Designing a minibinder against a bacterial DUF86 domain-containing protein

The surface this binder covers is largely helical, with exposed aromatic and other nonpolar side chains, a few histidines and glutamates, and a short loop along one edge. The target is a bacterial DUF86 domain-containing protein, and the binder has 85 residues. Every structure here is computed, and every verdict on binding is inferred from those structures rather than measured.

Target: MGFVCGCASVCCGRLCVSSRDWIHWVRDILEAIGDIQEYTQGLDPDTFASNKRTLHAVVYCLIVIGEAERHIPEDVKARHPDAPWHSMRGMRNFLVHEYPWVSPSVIWETATKNLPPLVEPLQRMIEAEA

Starting binder: GEFRELQNRTAHIIFWKSKDPKKAAEKFAEILKKILEGKYEEAEELVKEIENEEGKELMKELLKYAKENPEETKKLIEKLLKYFQ

Folding the sequences together gives this model.
Amino acid sequence: MGFVCGCASVCCGRLCVSSRDWIHWVRDILEAIGDIQEYTQGLDPDTFASNKRTLHAVVYCLIVIGEAERHIPEDVKARHPDAPWHSMRGMRNFLVHEYPWVSPSVIWETATKNLPPLVEPLQRMIEAEA
Amino acid sequence: GEFRELQNRTAHIIFWKSKDPKKAAEKFAEILKKILEGKYEEAEELVKEIENEEGKELMKELLKYAKENPEETKKLIEKLLKYFQ
Repeated sequence: MGFVCGCASVCCGRLCVSSRDWIHWVRDILEAIGDIQEYTQGLDPDTFASNKRTLHAVVYCLIVIGEAERHIPEDVKARHPDAPWHSMRGMRNFLVHEYPWVSPSVIWETATKNLPPLVEPLQRMIEAEA
Repeated sequence: GEFRELQNRTAHIIFWKSKDPKKAAEKFAEILKKILEGKYEEAEELVKEIENEEGKELMKELLKYAKENPEETKKLIEKLLKYFQ
């Protein structure tokens, strides 16, 4: 009975479990970073802080990033220590409980300074593991 | 208020401005637990061990506020500990 297929993918007709399901979570992180870049394009800290709709959209994307991180296996994250996995999850945990009182300047710096450097390492991660 | 801004700045420093965010979160959590226990002198010594200077100053401000406002600070600290796992 150990050869009955019950996995998300089939490999050479043998029973296997796909270890690649996590890749879509990394793609979700990248998409959310891209959305943040689009939403903040052309703004400065003051115009961002006064645009409540954009602020909330960016906060939502940060939450998506941290939620997606939670689904990536620990052994996978250990192979890619250059990505700040703990930071993504920690920021999401903070935001889901505190977003009515979030500091626009903190969100702006996170969005425009801390996230853009993650794009290339995460893209390389997908390419290496695909 | 002012306490909310300290909370936001603390989270940002731990998660995005620290060399080792997990170690930073653990150090901040240790300090926060000492404050909850009323062990303010032990908390002061641990604050000196913080590597990030902005984080050190924020924890000094939190500790000073906690001594003056223990009940309000208790609620803040319990929230912060929830996030620094």

The binder's first helix lies across this surface, with its second and fifth helices alongside. Each trial is compared with the working design, the best so far.

1. In the second helix, the binder's Lys22 rests against the target's His86. Does arginine in place of Lys22 improve predicted binding? No, it is on a par, and lysine stays. Arginine leans on the same histidine, so either long, positive side chain seems to serve.

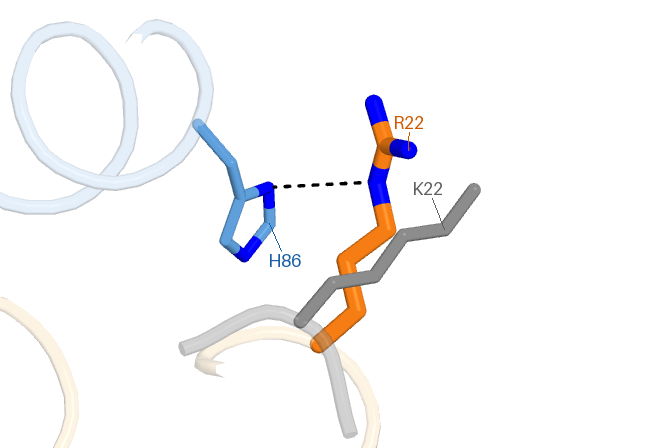
Arginine in place of Lys22 beside His86, with the old side chain gray, the new one orange and the target blue. In every panel, a dashed line is a polar contact in that particular model; the text counts only contacts that most of the models share.

2. The binder's Trp16 nestles among the target's Ser87, Met88, Met91, Thr110, Asn114, Leu115 and Leu118, while its Pro21, Ala25 and Gln85 only graze the target around His86. With histidine in place of Trp16, aspartate in place of Pro21, arginine in place of Ala25 and asparagine in place of Gln85, is predicted binding increased, decreased or unchanged? Greatly decreased. No reliable bound arrangement emerges. Losing the large ring is a plausible cause, but the substitutions cannot be separated.

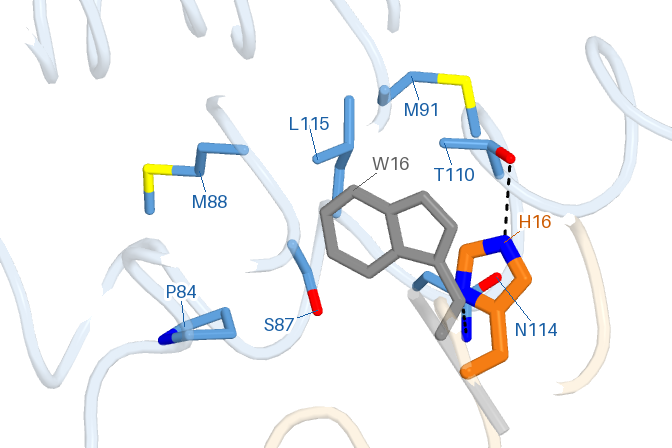
Histidine in place of Trp16, among target residues including Met88, Met91 and Leu115.

3. The binder's Asn8 touches the target's Phe94, Val102 and Ser103 and hydrogen-bonds to the backbone of Trp101 and Ser103. Would glutamine in place of Asn8 make the binder hold any differently? Yes, more weakly in the prediction. Its placement becomes uncertain, leaving no contacts to explain why the longer amide fares worse in this design.

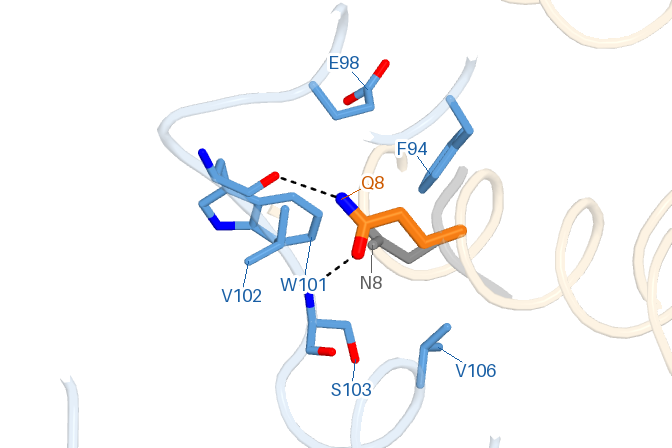
Glutamine in place of Asn8, near the target's Phe94, Trp101 and Ser103.

4. The binder's Phe15 lies over the target's His86, Ser87, Gly90 and Met91, its backbone hydrogen-bonded to Ser87. Would histidine in place of Phe15 be an upgrade? No, a predicted downgrade, with no dependable model of the complex. Glycine leaves a flat patch on a helix, which a broad nonpolar ring probably covers better than a smaller, polar one.

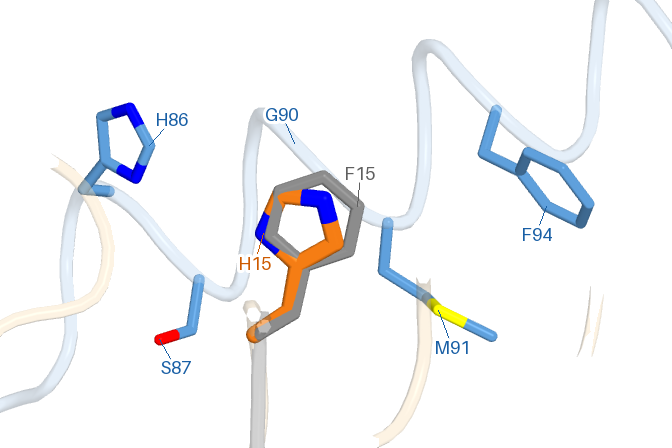
Histidine in place of Phe15, by the target's Ser87, Gly90 and Met91.

5. Consider again the binder's Trp16, in its hollow beside the target's Met88, Met91 and Leu115. How does predicted affinity change with threonine in place of Trp16 alone? It falls sharply, and the binder cannot be placed with confidence. Threonine is probably far too small to bury the nonpolar surface that tryptophan covers.

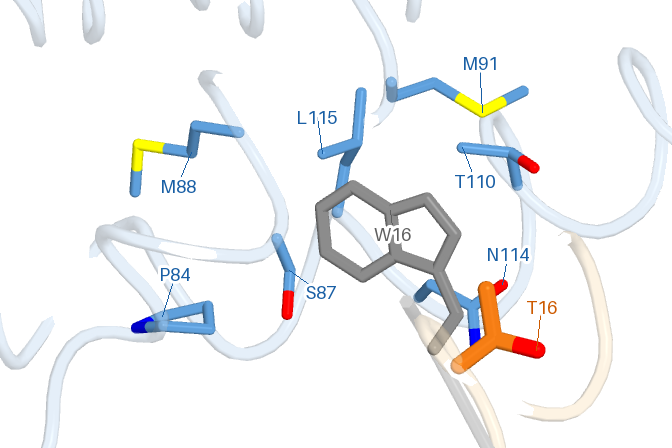
Threonine in place of Trp16, laid onto the earlier design's pose near the target's Met88, Met91 and Leu115.

6. In the fifth helix, the binder's Lys79 forms a salt bridge with the target's Glu98. Does arginine in place of Lys79 improve predicted binding? Yes, and it joins the working design. Arginine only brushes Glu98 in this model, while the binder's Trp16 gains contact with the target's Pro84. The charge is preserved, but the contacts do not clearly explain the gain.

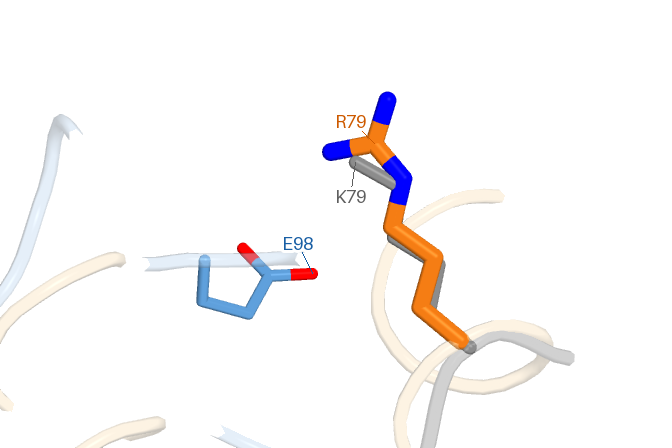
Arginine in place of Lys79, with the target's Glu98.

7. The binder's Ala25 scarcely reaches the target's His86. With serine in place of Ala25, is predicted binding increased, decreased or unchanged? Increased, and serine is carried forward. Its hydroxyl offers a polar partner with little added bulk, and a new hydrogen bond to His86 likely accounts for the gain, although the binder's Arg9 leaves the target's Val106.

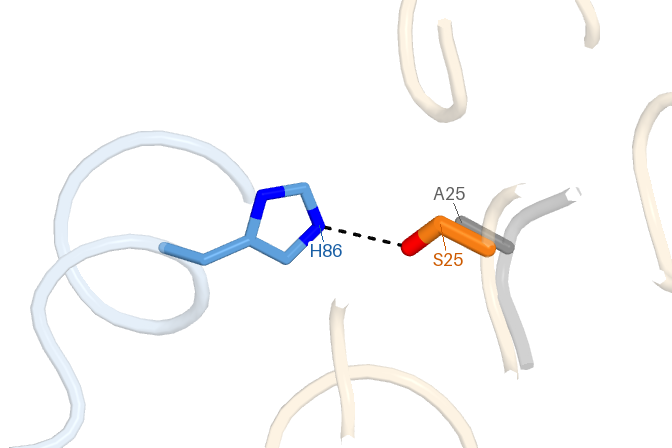
Serine in place of Ala25, with the target's His86.

8. The binder's Tyr83 sits against the target's Asn93, Phe94, His97 and Glu98, hydrogen-bonding to the last. Would tryptophan in place of Tyr83 alter binding? Yes, it is predicted to be stronger, and tryptophan enters the working design. It keeps Phe94 and the bond to Glu98 and adds a backbone hydrogen bond to Asn93. The binder's Arg79 settles against Glu98 and its Lys82 against His97, though its Phe15 leaves Met91. A closer fit along the fifth helix may be responsible.

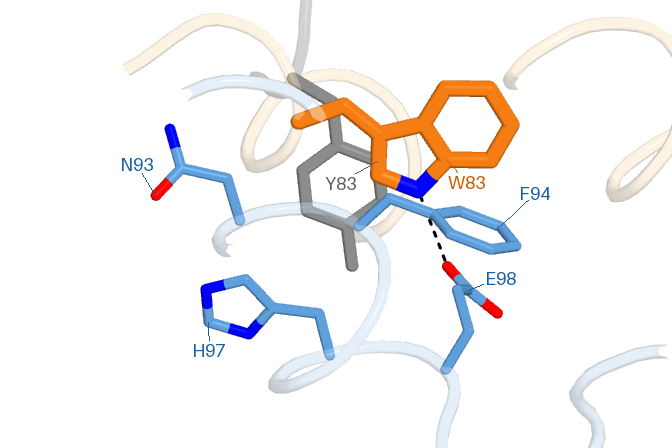
Tryptophan in place of Tyr83, with the target's Asn93, Phe94, His97 and Glu98.

9. The binder's Thr10, in the first helix, has no lasting contact with the target. Would alanine in place of Thr10 be an upgrade? No, a large predicted downgrade. Alanine makes no contact either, yet others shift: the binder's Trp16 leaves the target's Leu118 and its Lys82 leaves His97, while its Phe15 regains Met91. Threonine may support the binder's own fold, but the contacts do not establish that.

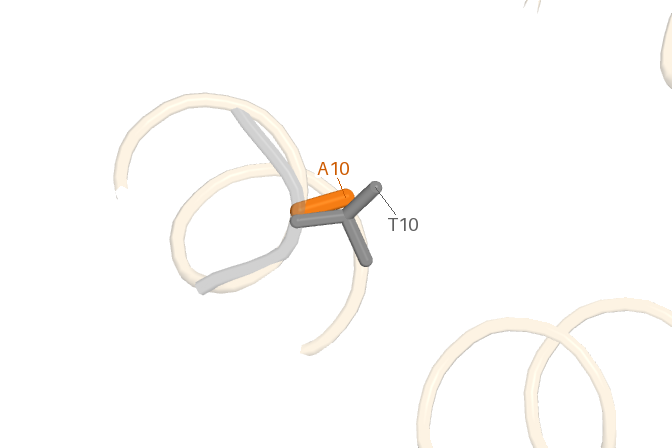
Alanine in place of Thr10, with no target residue close enough to be drawn.

10. In the working design, the binder's Arg79 lies against the target's Glu98 and forms a salt bridge with it. What happens to predicted affinity with leucine in place of Arg79? It falls steeply. Leucine makes no sustained target contact, and the binder's Trp83 loses its hydrogen bonds to Asn93 and Glu98. Reach and positive charge both seem useful here, and leucine lacks them.

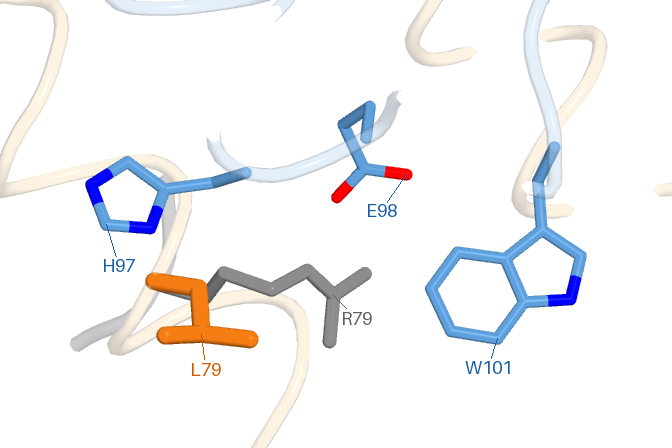
Leucine in place of Arg79, near the target's His97, Glu98 and Trp101.

11. The binder's Phe15 now covers the target's His86, Ser87 and Gly90. Does isoleucine in place of Phe15 improve predicted binding? No, it declines greatly. Isoleucine reaches Met91 and Phe94 but gives up His86, and the binder's Trp16 slips off Pro84 and Met88. Together with the histidine result, this suggests the site needs both a flat shape and a nonpolar surface.

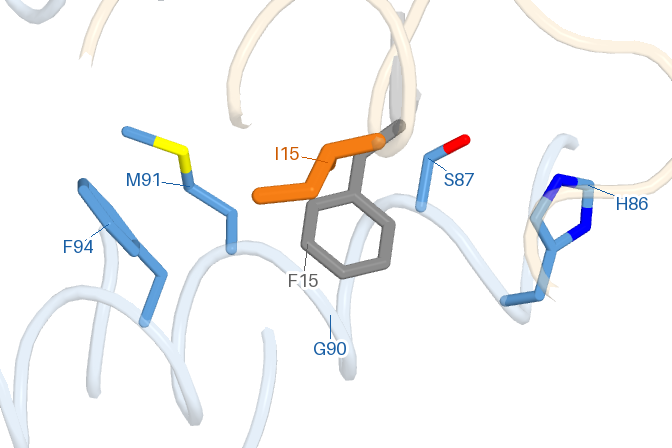
Isoleucine in place of Phe15, by the target's His86, Gly90, Met91 and Phe94.

12. The binder's Asn8 still hydrogen-bonds to the target's backbone at Trp101 and Ser103. With glutamine in place of Asn8 in the present working design, is predicted binding increased, decreased or unchanged? Essentially unchanged, so asparagine stays. Glutamine keeps both bonds and also rests on Trp101. The improved interface elsewhere may now accommodate a substitution that was costly earlier.

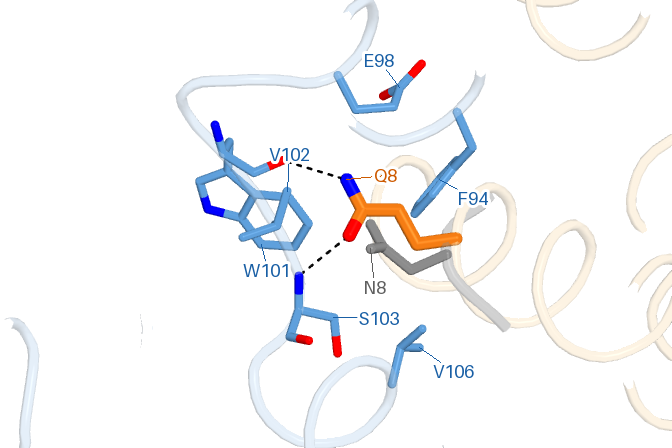
Glutamine in place of Asn8, beside the target's Trp101, Val102 and Ser103.

13. The binder's Arg4 touches the target's Trp101, its Glu5 hydrogen-bonds to Ser103, its Arg79 pairs with Glu98, and its Gln85 skims Arg89 and Asn93. Would tyrosine in place of Arg4, leucine in place of Glu5, alanine in place of Arg79 and asparagine in place of Gln85 alter binding? Yes, it is predicted to be much weaker. Tyrosine retains Trp101, but the other new residues hardly reach the target. The binder's Trp83 loses its bond to Glu98, and its Lys17 loses a salt bridge to Glu109. These polar losses probably matter, though no single substitution can be blamed.

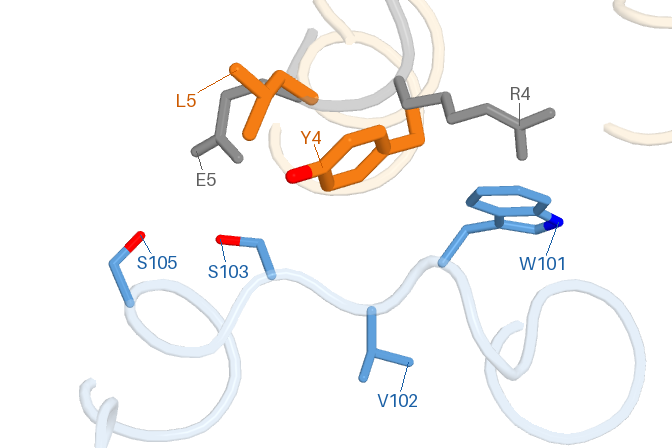
Tyrosine in place of Arg4 and leucine in place of Glu5, near the target's Trp101 and Ser103.

14. The binder's Ala11 presses on the target's Phe94. Would threonine in place of Ala11 be an upgrade? No, the prediction is more of a wash, and alanine stays. Threonine meets the same ring. The binder's Phe15 and Trp83 gain contacts while its Glu5 and Trp16 lose some, perhaps cancelling out.

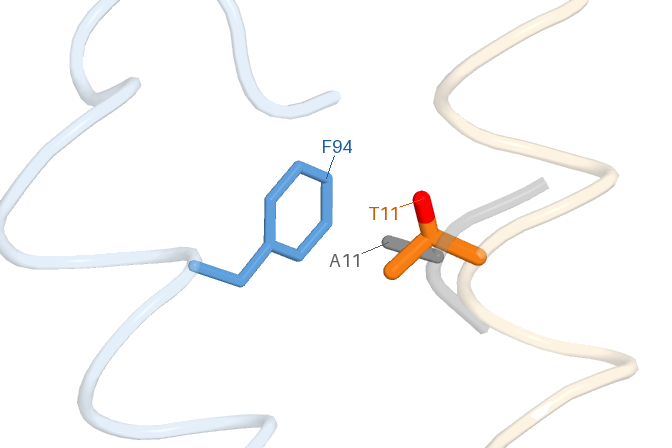
Threonine in place of Ala11, with the target's Phe94.

15. The binder's Lys22 still leans on the target's His86. How does predicted affinity respond to glutamate in place of Lys22? It falls. Glutamate keeps that contact, but the binder's Trp83 loses its backbone hydrogen bond to the target's Asn93. Since arginine was tolerated, the reversed charge is a likely cause.

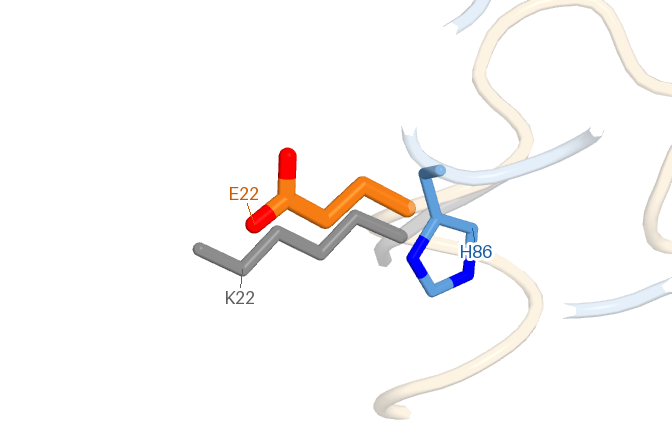
Glutamate in place of Lys22, with the target's His86.

16. In the fifth helix, the binder's Lys74 and Leu81 make no regular target contact, its Lys82 touches the target's His97, and its Trp83 engages Asn93, Phe94 and Glu98. Do arginine in place of Lys74, valine in place of Leu81, glutamate in place of Lys82 and tyrosine in place of Trp83 improve predicted binding? Yes, and all are kept. Only tyrosine stays in touch with the target, meeting Phe94 and His97 and hydrogen-bonding to Glu98. The binder's Gln7 now reaches Phe94 and bonds to Glu98, and its Phe15 recovers Met91, while its Asn8 loses the bond to Ser103. Credit belongs to the set, so this does not show that tyrosine beats tryptophan.

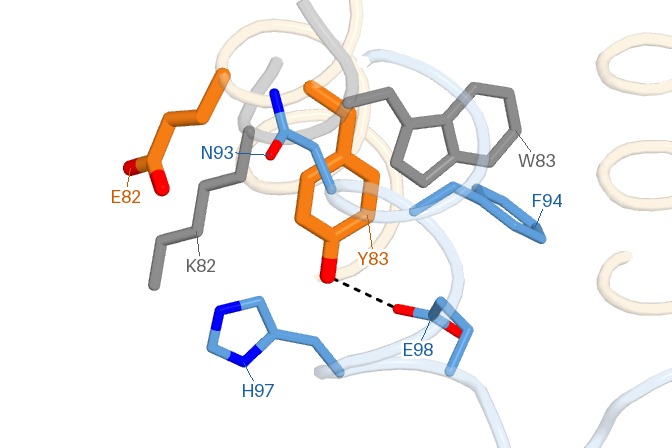
Tyrosine in place of Trp83 and glutamate in place of Lys82, by the target's Asn93, Phe94, His97 and Glu98.

This design is the best overall and is predicted to bind far better than the start, with a confidently modelled interface. It carries Ser25, Arg74, Arg79, Val81 and Glu82, with the original tyrosine restored at 83.

Final binder: GEFRELQNRTAHIIFWKSKDPKKASEKFAEILKKILEGKYEEAEELVKEIENEEGKELMKELLKYAKENPEETRKLIERLVEYFQ

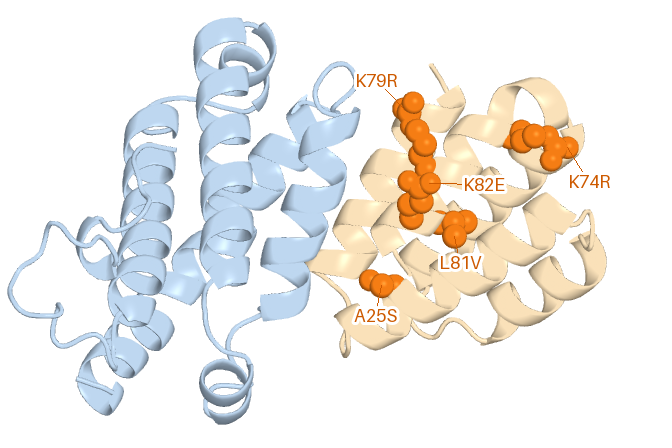
The final complex, with the target pale blue, the binder pale orange and side chains that differ from the start as orange spheres.

What does this target want? The predictions favor tryptophan at binder position 16 for the hollow by the target's Met88, Met91 and Leu115, and phenylalanine at 15 over Gly90. They favor arginine at 79 facing the target's Glu98, and tyrosine or tryptophan at 83 to cover Phe94 while hydrogen-bonding to Glu98. Beside the target's His86, they prefer serine at binder position 25 and a positive side chain at 22. An amide at 8, most dependably asparagine, suits the target's loop backbone, and a small residue at 11 fits against its Phe94.

The predictions argue against smaller or more polar replacements at binder positions 15 and 16, an uncharged residue at 79 and a negative one at 22. They also favor keeping the binder's Thr10, even though it makes no steady contact with the target.